# Fitting a helical minibinder to a peptidase C51 domain

The target is a bacterial peptidase C51 domain-containing protein, possibly just one domain of the full chain. Its binding site is made largely of loops, with contributions from helices and strands, and mixes nonpolar and charged side chains.

Target sequence: MAFAEAEKEKGVREIPGAENEPRVLEYLAATSNLSQSVASKDETPWCSAFVNWCVKQAGYDGTDHALARSWLDWGQAIETPRRGCIVVFQREKKFGHVGFFIEETEIEIKVLGGNQQNKETLLYEVSEKSYAKSDWLGYRMPA

Starting binder, 63 residues: GAAERQELRAFYYQEYMEDLPMYAKANGISGDPEAYARLKAEYDAEFAEVWAEKDAKLIEKEQ

Predicted starting complex, target first:
Amino acid sequence: MAFAEAEKEKGVREIPGAENEPRVLEYLAATSNLSQSVASKDETPWCSAFVNWCVKQAGYDGTDHALARSWLDWGQAIETPRRGCIVVFQREKKFGHVGFFIEETEIEIKVLGGNQQNKETLLYEVSEKSYAKSDWLGYRMPA
Amino acid sequence: GAAERQELRAFYYQEYMEDLPMYAKANGISGDPEAYARLKAEYDAEFAEVWAEKDAKLIEKEQ
Repeated sequence: MAFAEAEKEKGVREIPGAENEPRVLEYLAATSNLSQSVASKDETPWCSAFVNWCVKQAGYDGTDHALARSWLDWGQAIETPRRGCIVVFQREKKFGHVGFFIEETEIEIKVLGGNQQNKETLLYEVSEKSYAKSDWLGYRMPA
Repeated sequence: GAAERQELRAFYYQEYMEDLPMYAKANGISGDPEAYARLKAEYDAEFAEVWAEKDAKLIEKEQ
């Protein structure tokens, strides 16, 4: 299960400064649309790369693409979310984000994902974080 | 370096511009070239501001 693979990765975090977290680079290597030079730096956005890595660890094909919105064309669209389905958001103006659905409230969706900022350290990590439902773009499941 | 930052700029710009056709379709302006061009200009201007901030942070981290 891709979600179970994602749970094992909780706490993986980029390294401050010029050093790069090797595990984050492994996630980036699960996609092919960025140059090796860019994919070798952990400040490169890696939320989609992380989901690609988890899906591939679980034995499925991912999108092979670092853009979060690449997941909007992957698998099948579902309207009612399930724990472990893929969820895509619009973030901060028009950027994207993608992760695994955990649960929802009336106004928020809780997500297990990569490249999510820790408010105390300001570093990006694999963690659980909530997003506004108003930013939701889609839910996806394997075809 | 500068080459990597330009590649990241193109990546972020693509992400920004994938929202544009979705928004235009939802608001009924996909078939209006002048309205679409005005909307794109607004997206471009907003992106330029957002990218300048990201670019500055990337340059700082490289030092």

All structures and binding outcomes here are predictions, with no affinity measurements behind them.

The binder's first helix runs from target Ser35, Ser37 and Val38, across a nonpolar patch of Leu34, Pro45, Ala66 and Leu67, to Arg69 and the segment from Lys93 to Gly96. Its second helix meets that same segment and target Glu43. Each design makes replacements in the template, meaning the best binder so far.

## Along the first helix

What does Y16W do to the starting binder? Computed binding stays about level, so the replacement is not kept. Binder Tyr16 lies against target Lys93, Lys94 and Phe95. The larger tryptophan keeps Lys93 and Phe95 but leaves Lys94, while the salt bridge to target Arg69 passes from binder Asp19 to Glu18. Either aromatic ring seems to suit this surface.

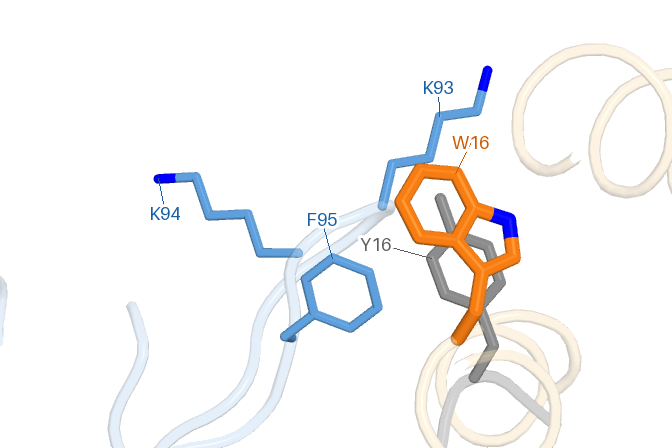
Y16W beside target Lys93, Lys94 and Phe95, with the old side chain gray, the new one orange and target residues blue. Each close-up shows one of several predicted models, with close polar atoms joined by dashes; the text follows the consensus of the predictions, so the two can differ.

How do L8Q, D19Y and K61H fare together? The design is a poorer predicted binder, with no reliable placement on the target. In the template, Leu8 touches target Val38, while Asp19 and second-helix Lys61 form salt bridges with target Arg69 and Glu43, respectively. Lost nonpolar contact, lost charge or tyrosine's bulk could each contribute.

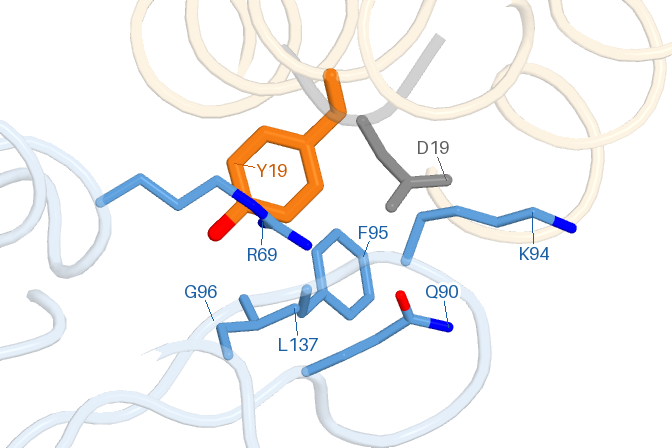
D19Y laid onto the template's pose, near target Arg69, Gln90 and Lys94.

What follows from E4D, E7A and L8R? Computed binding goes down, and the bound arrangement is uncertain. Binder Glu4 and Glu7 originally hydrogen-bond to target Ser37 and Ser35, and join Leu8 around target Val38. Shorter side chains may fail to reach the serines, and arginine may sit badly against valine, but these effects cannot be separated.

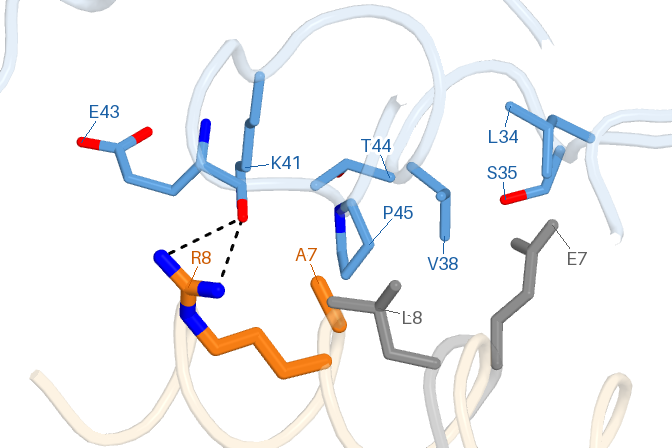
L8R and E7A near target Leu34, Ser35, Val38 and Thr44.

Does pairing E18A with A35L matter? Predicted binding is essentially unchanged, and the template stands. Binder Glu18 only grazes target Leu67 and Arg69, and alanine still brushes Arg69. Binder position 35, in the second helix, makes no lasting contact with either side chain, so there is apparently little to lose.

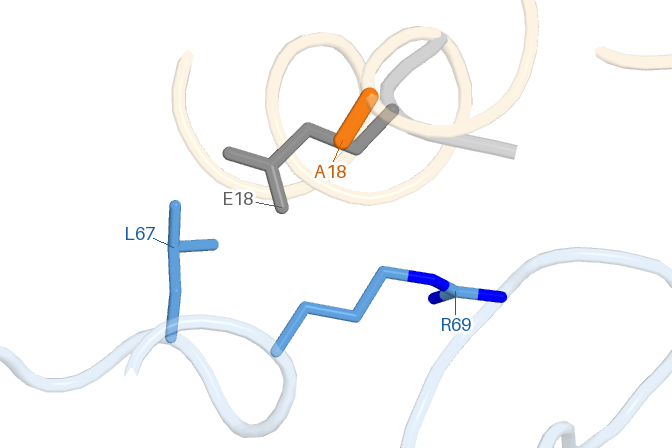
E18A beside target Leu67 and Arg69.

What about P21K, farther along the first helix? This design is predicted to bind better and becomes the template. Neither proline nor lysine holds a steady contact with the target. Elsewhere, binder Glu15 gains a salt bridge to target Arg69, and Tyr16 loses touch with target Lys93. Proline lacks the backbone NH needed for helical hydrogen bonding, so replacing it may help indirectly by steadying the helix.

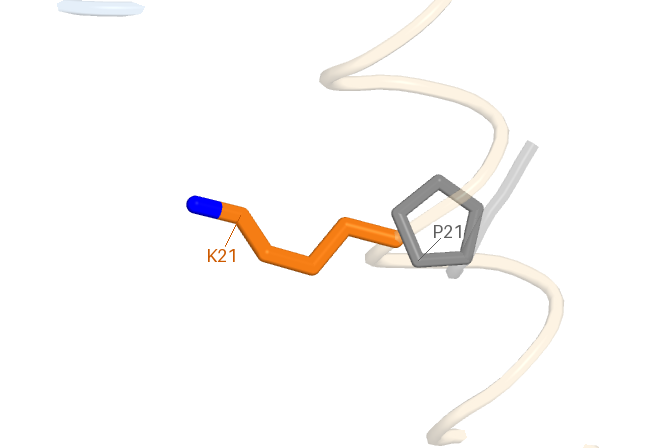
P21K, with no target residue near enough to draw.

## Around target Leu67, Arg69 and Phe95

How does the new template respond to E15R with Y43H? Computed binding drops sharply, leaving no trustworthy pose. Binder Glu15 normally rests against target Leu67 and Phe95, pairs with Arg69 and hydrogen-bonds to the Gly96 backbone. Arginine would put like charges together, a plausible cause. However, second-helix Tyr43, which leans on target Lys94, changes too.

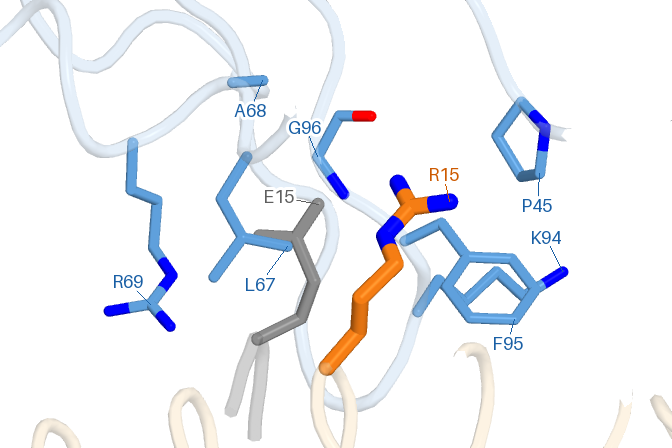
E15R among target Leu67, Arg69, Phe95 and Gly96.

What is the effect of F11L with E46I? The pair is computed to be strongly unfavorable. Binder Phe11 spans target Leu34, Pro45, Ala66 and Leu67, whereas leucine reaches only Leu67. On the second helix, Ile46 trades glutamate's salt bridge with target Lys94 for contact with Lys93. Both the thinner coverage of the nonpolar patch and the missing charge pair may count.

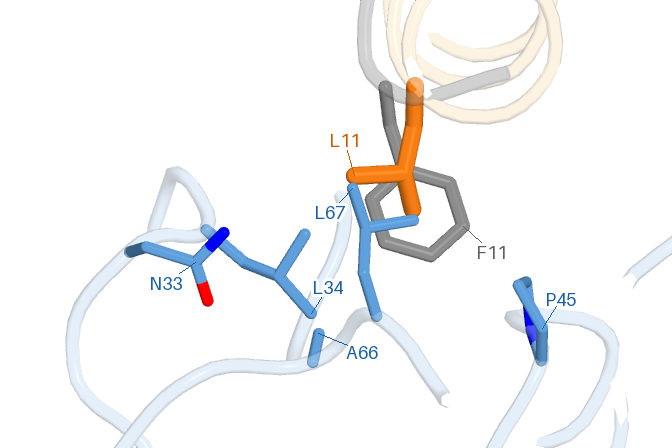
F11L facing target Leu34, Pro45, Ala66 and Leu67.

Does K54M, in the second helix, make a difference? The design is predicted to bind about as well, and the template keeps Lys54. Both side chains lie against target Phe95. Lysine probably makes this contact through its hydrocarbon stem, which methionine can imitate without the charge.

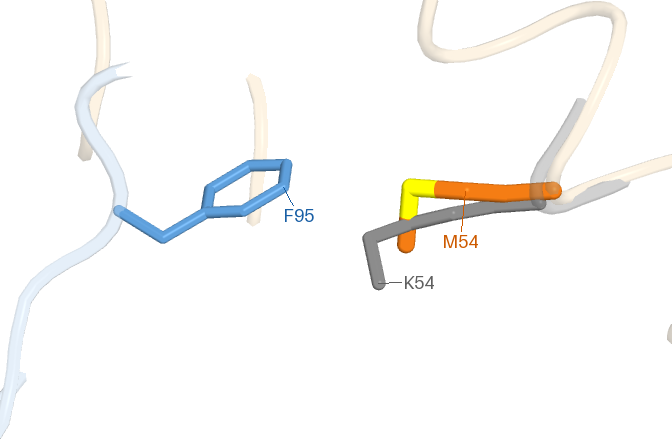
K54M next to target Phe95.

Where do Q14L and D19A lead? Computed binding goes up, and both replacements enter the template. Binder Leu14 touches target Leu67 just as glutamine does. Binder Ala19 stays against target Lys94 but gives up aspartate's salt bridge to Arg69. The contacts alone do not explain the gain. Leucine may match its nonpolar neighbor better, or alanine, which favors helices more than aspartate does, may stabilize the first helix.

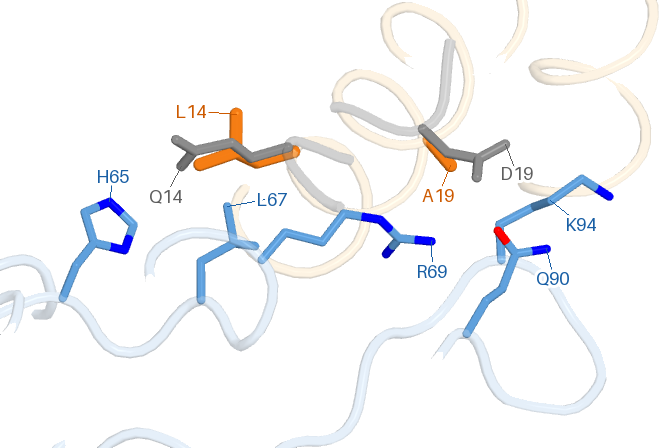
D19A and Q14L with target His65, Leu67, Arg69 and Lys94.

What happens with F11R alone? The design is a far poorer predicted binder. Arginine keeps contact with target Pro45 and hydrogen-bonds to the Ala66 backbone, but loses the ring's contacts with Leu34 and Leu67. Binder Glu4 also slips off target Ser37 and Val38. This single replacement suggests that new polar bonds cannot make up for uncovering the nonpolar patch.

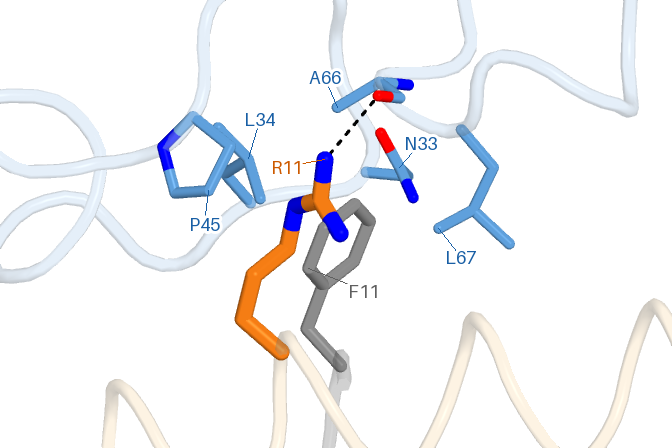
F11R amid target Leu34, Pro45, Ala66 and Leu67.

## The binder's amino end and the target serines

Does A3E shift the prediction? It is computed to be roughly neutral and is not carried forward. Binder position 3 has no persistent target contact as alanine or glutamate, which probably explains its tolerance. Binder Met22 picks up a contact with target Leu137, without evident benefit.

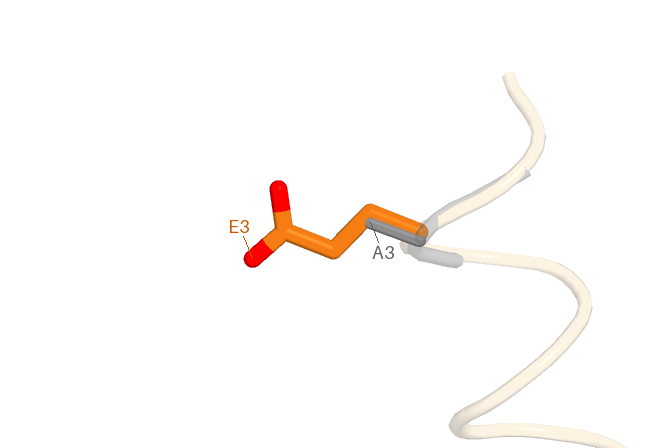
A3E, with no target residue within drawing distance.

What comes of combining E7S, Y16R and Y43H? The design is predicted to bind much worse, and its position on the target is unresolved. Serine may be too short to preserve Glu7's hydrogen bonds to target Ser35. The other replacements remove tyrosines that flank target Lys94, and Arg16 would bring positive charge to an already positive segment. Any of these could be responsible.

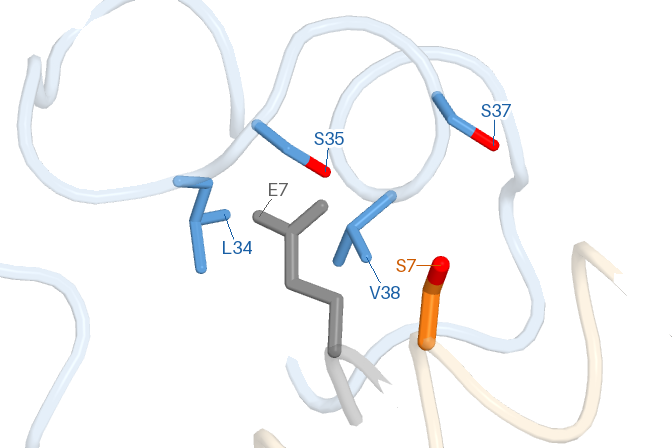
E7S near target Ser35, Ser37 and Val38.

How do E4D and M22Q perform? Together they are computed to be unfavorable. Binder Asp4 forms a salt bridge with target Lys41 in place of glutamate's contacts with Ser37 and Val38. Binder Gln22 retains methionine's contact with target Leu72 and adds a hydrogen bond to the Arg69 backbone. Meanwhile, binder Glu18 comes close to target Asp73. That repulsion and the lost packing may outweigh the new bonds.

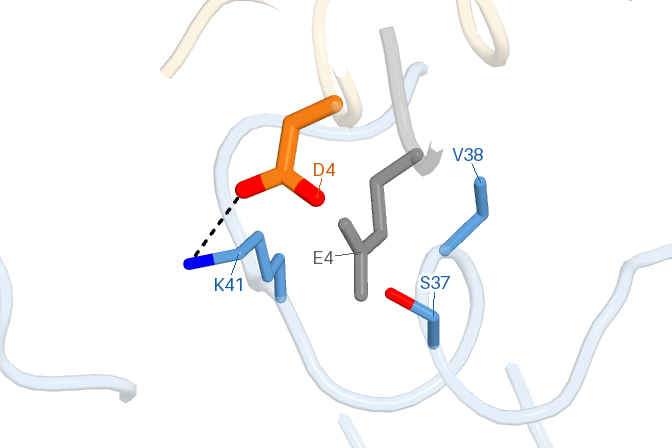
E4D beside target Ser37, Val38 and Lys41.

And E7Y with M22D? This design is a poorer predicted binder than the template. Binder Tyr7 lies on target Ser37 and Val38 without glutamate's hydrogen bonds to Ser35, and binder Glu4 and Leu8 lose their hold on Val38. Binder Asp22 leaves target Leu72 for a salt bridge with Arg69. Charged groups must shed water to pair, so the bridge may not repay the losses.

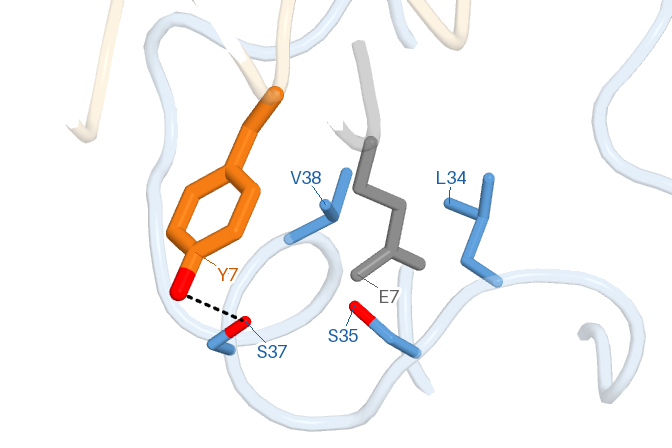
E7Y alongside target Ser35, Ser37 and Val38.

What do E7R and F11P do together? Computed binding falls steeply. Binder Arg7 hydrogen-bonds to target Ser37 instead of Ser35. Binder Pro11 touches target Leu34, Val38 and Pro45, but misses Ala66 and Leu67. Proline probably covers the patch poorly and strains the helix, although its share of the loss is not isolated.

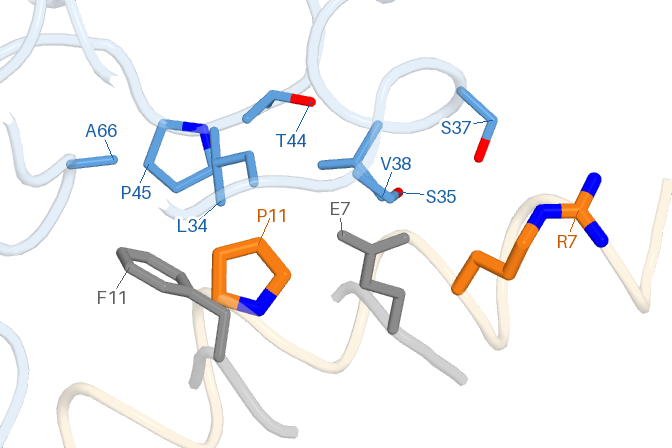
F11P and E7R with target Leu34, Ser35, Ser37, Val38 and Pro45.

## Across the face of both helices

What happens when L14Q restores the starting residue? Predicted binding barely moves, and Leu14 stays in the template. Either side chain rests on target Leu67. Since leucine appears dispensable, the earlier gain from Q14L with D19A probably comes mainly from Ala19.

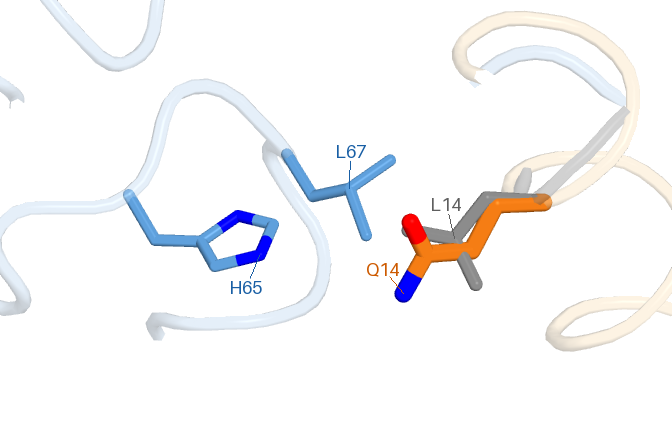
L14Q next to target His65 and Leu67.

How does the combination of Y12F, Y16W and K54M fare? It gives a better predicted binder, which becomes the template. Binder Phe12 keeps tyrosine's contacts with target Pro45 and Phe95, Trp16 adds target Lys93 to Lys94 and Phe95, and Met54 stays on Phe95. Binder Met22 and Leu58 also gain contacts with target Leu137 and Glu43, respectively.

A more nonpolar enclosure for target Phe95 may be the reason. Y16W and K54M are each neutral in earlier templates, but Y12F is never tested alone, so the gain could reflect either that replacement or the combination.

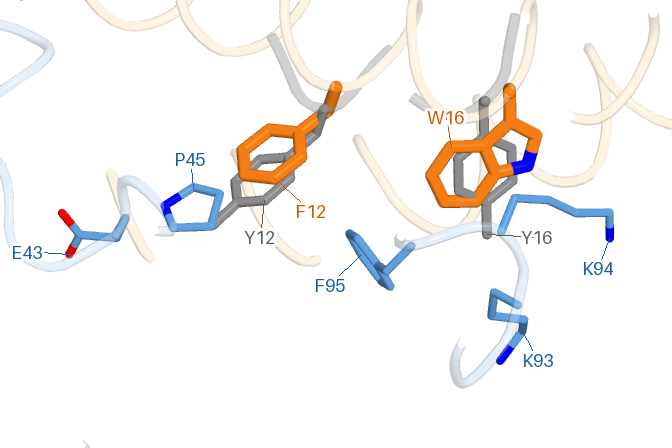
Y16W and Y12F around target Pro45, Lys93, Lys94 and Phe95.

What results from L8F, E46D and L58F? The set is computed to be highly unfavorable, and no dependable complex emerges. In the template, Leu8 touches target Val38, Leu58 touches target Glu43, and Glu46 pairs with target Lys94. The rings may crowd spaces that suit leucine, and the shorter aspartate may not reach its partner.

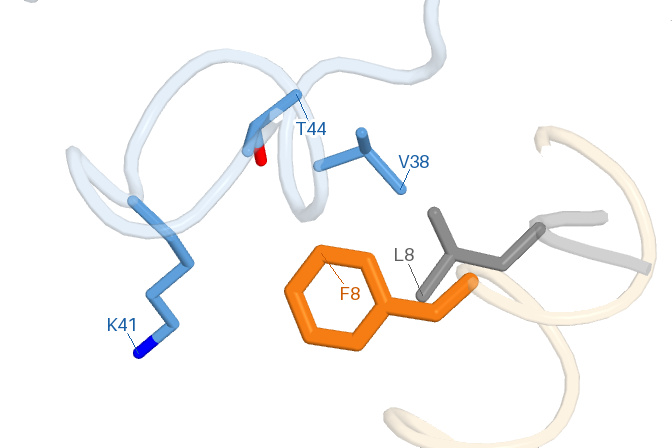
L8F near target Val38, Lys41 and Thr44.

How does the template take L8M, L14I and E15T? The design is predicted to bind far worse and cannot be placed with confidence. Threonine lacks the charge and reach with which binder Glu15 engages target Arg69 and Gly96. Threonine and isoleucine also branch close to the backbone, which can weaken a helix, and Met8 may fit target Val38 differently. The cause remains unassigned.

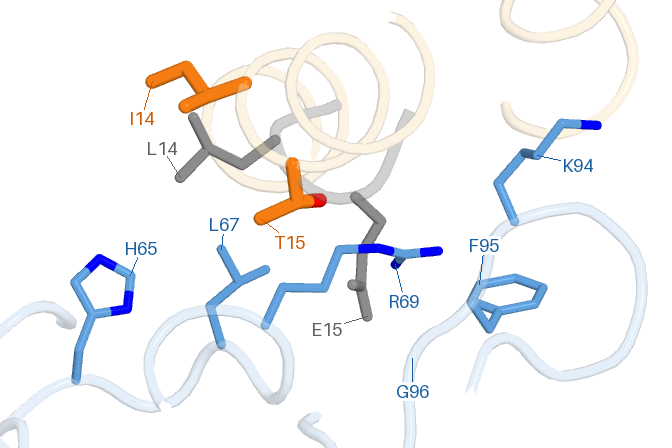
E15T and L14I laid onto the template's pose, near target Leu67, Arg69, Phe95 and Gly96.

## The whole interface

The best design carries Y12F, Q14L, Y16W, D19A, P21K and K54M, and is predicted to bind far better than the starting binder, with a confidently modelled interface.

Final sequence: GAAERQELRAFFYLEWMEALKMYAKANGISGDPEAYARLKAEYDAEFAEVWAEMDAKLIEKEQ

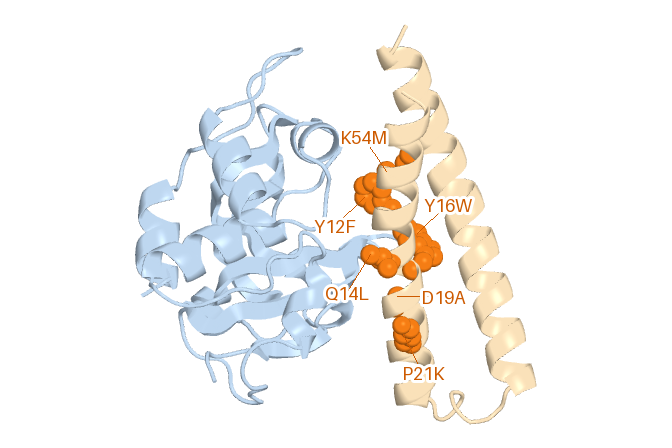
The final complex, with the target pale blue, the binder pale orange and side chains that differ from the start as orange spheres.

The predictions favor a broad aromatic face on the binder's first helix. The clearest case is Phe11, covering target Leu34, Pro45, Ala66 and Leu67. Binder Phe12 and Trp16, with Val50 and Met54 from the second helix, surround target Phe95. Toward the edges, the favored design keeps medium-sized nonpolar side chains, with Leu8 on target Val38 and Met22 on target Leu72 and Leu137.

The predictions also favor keeping binder Glu7 for target Ser35, Glu15 for target Arg69 and Gly96, and Glu46 for target Lys94, although these glutamates are only ever replaced alongside other residues. Helix-friendly side chains appear to help at binder positions 19 and 21, while positions 3, 14, 18 and 35 tolerate the alternatives tried.

Designs that shrink or charge Phe11, put arginine beside the target's positive residues, or trade nonpolar packing for new polar bonds are predicted to bind worse, so these are the changes to avoid.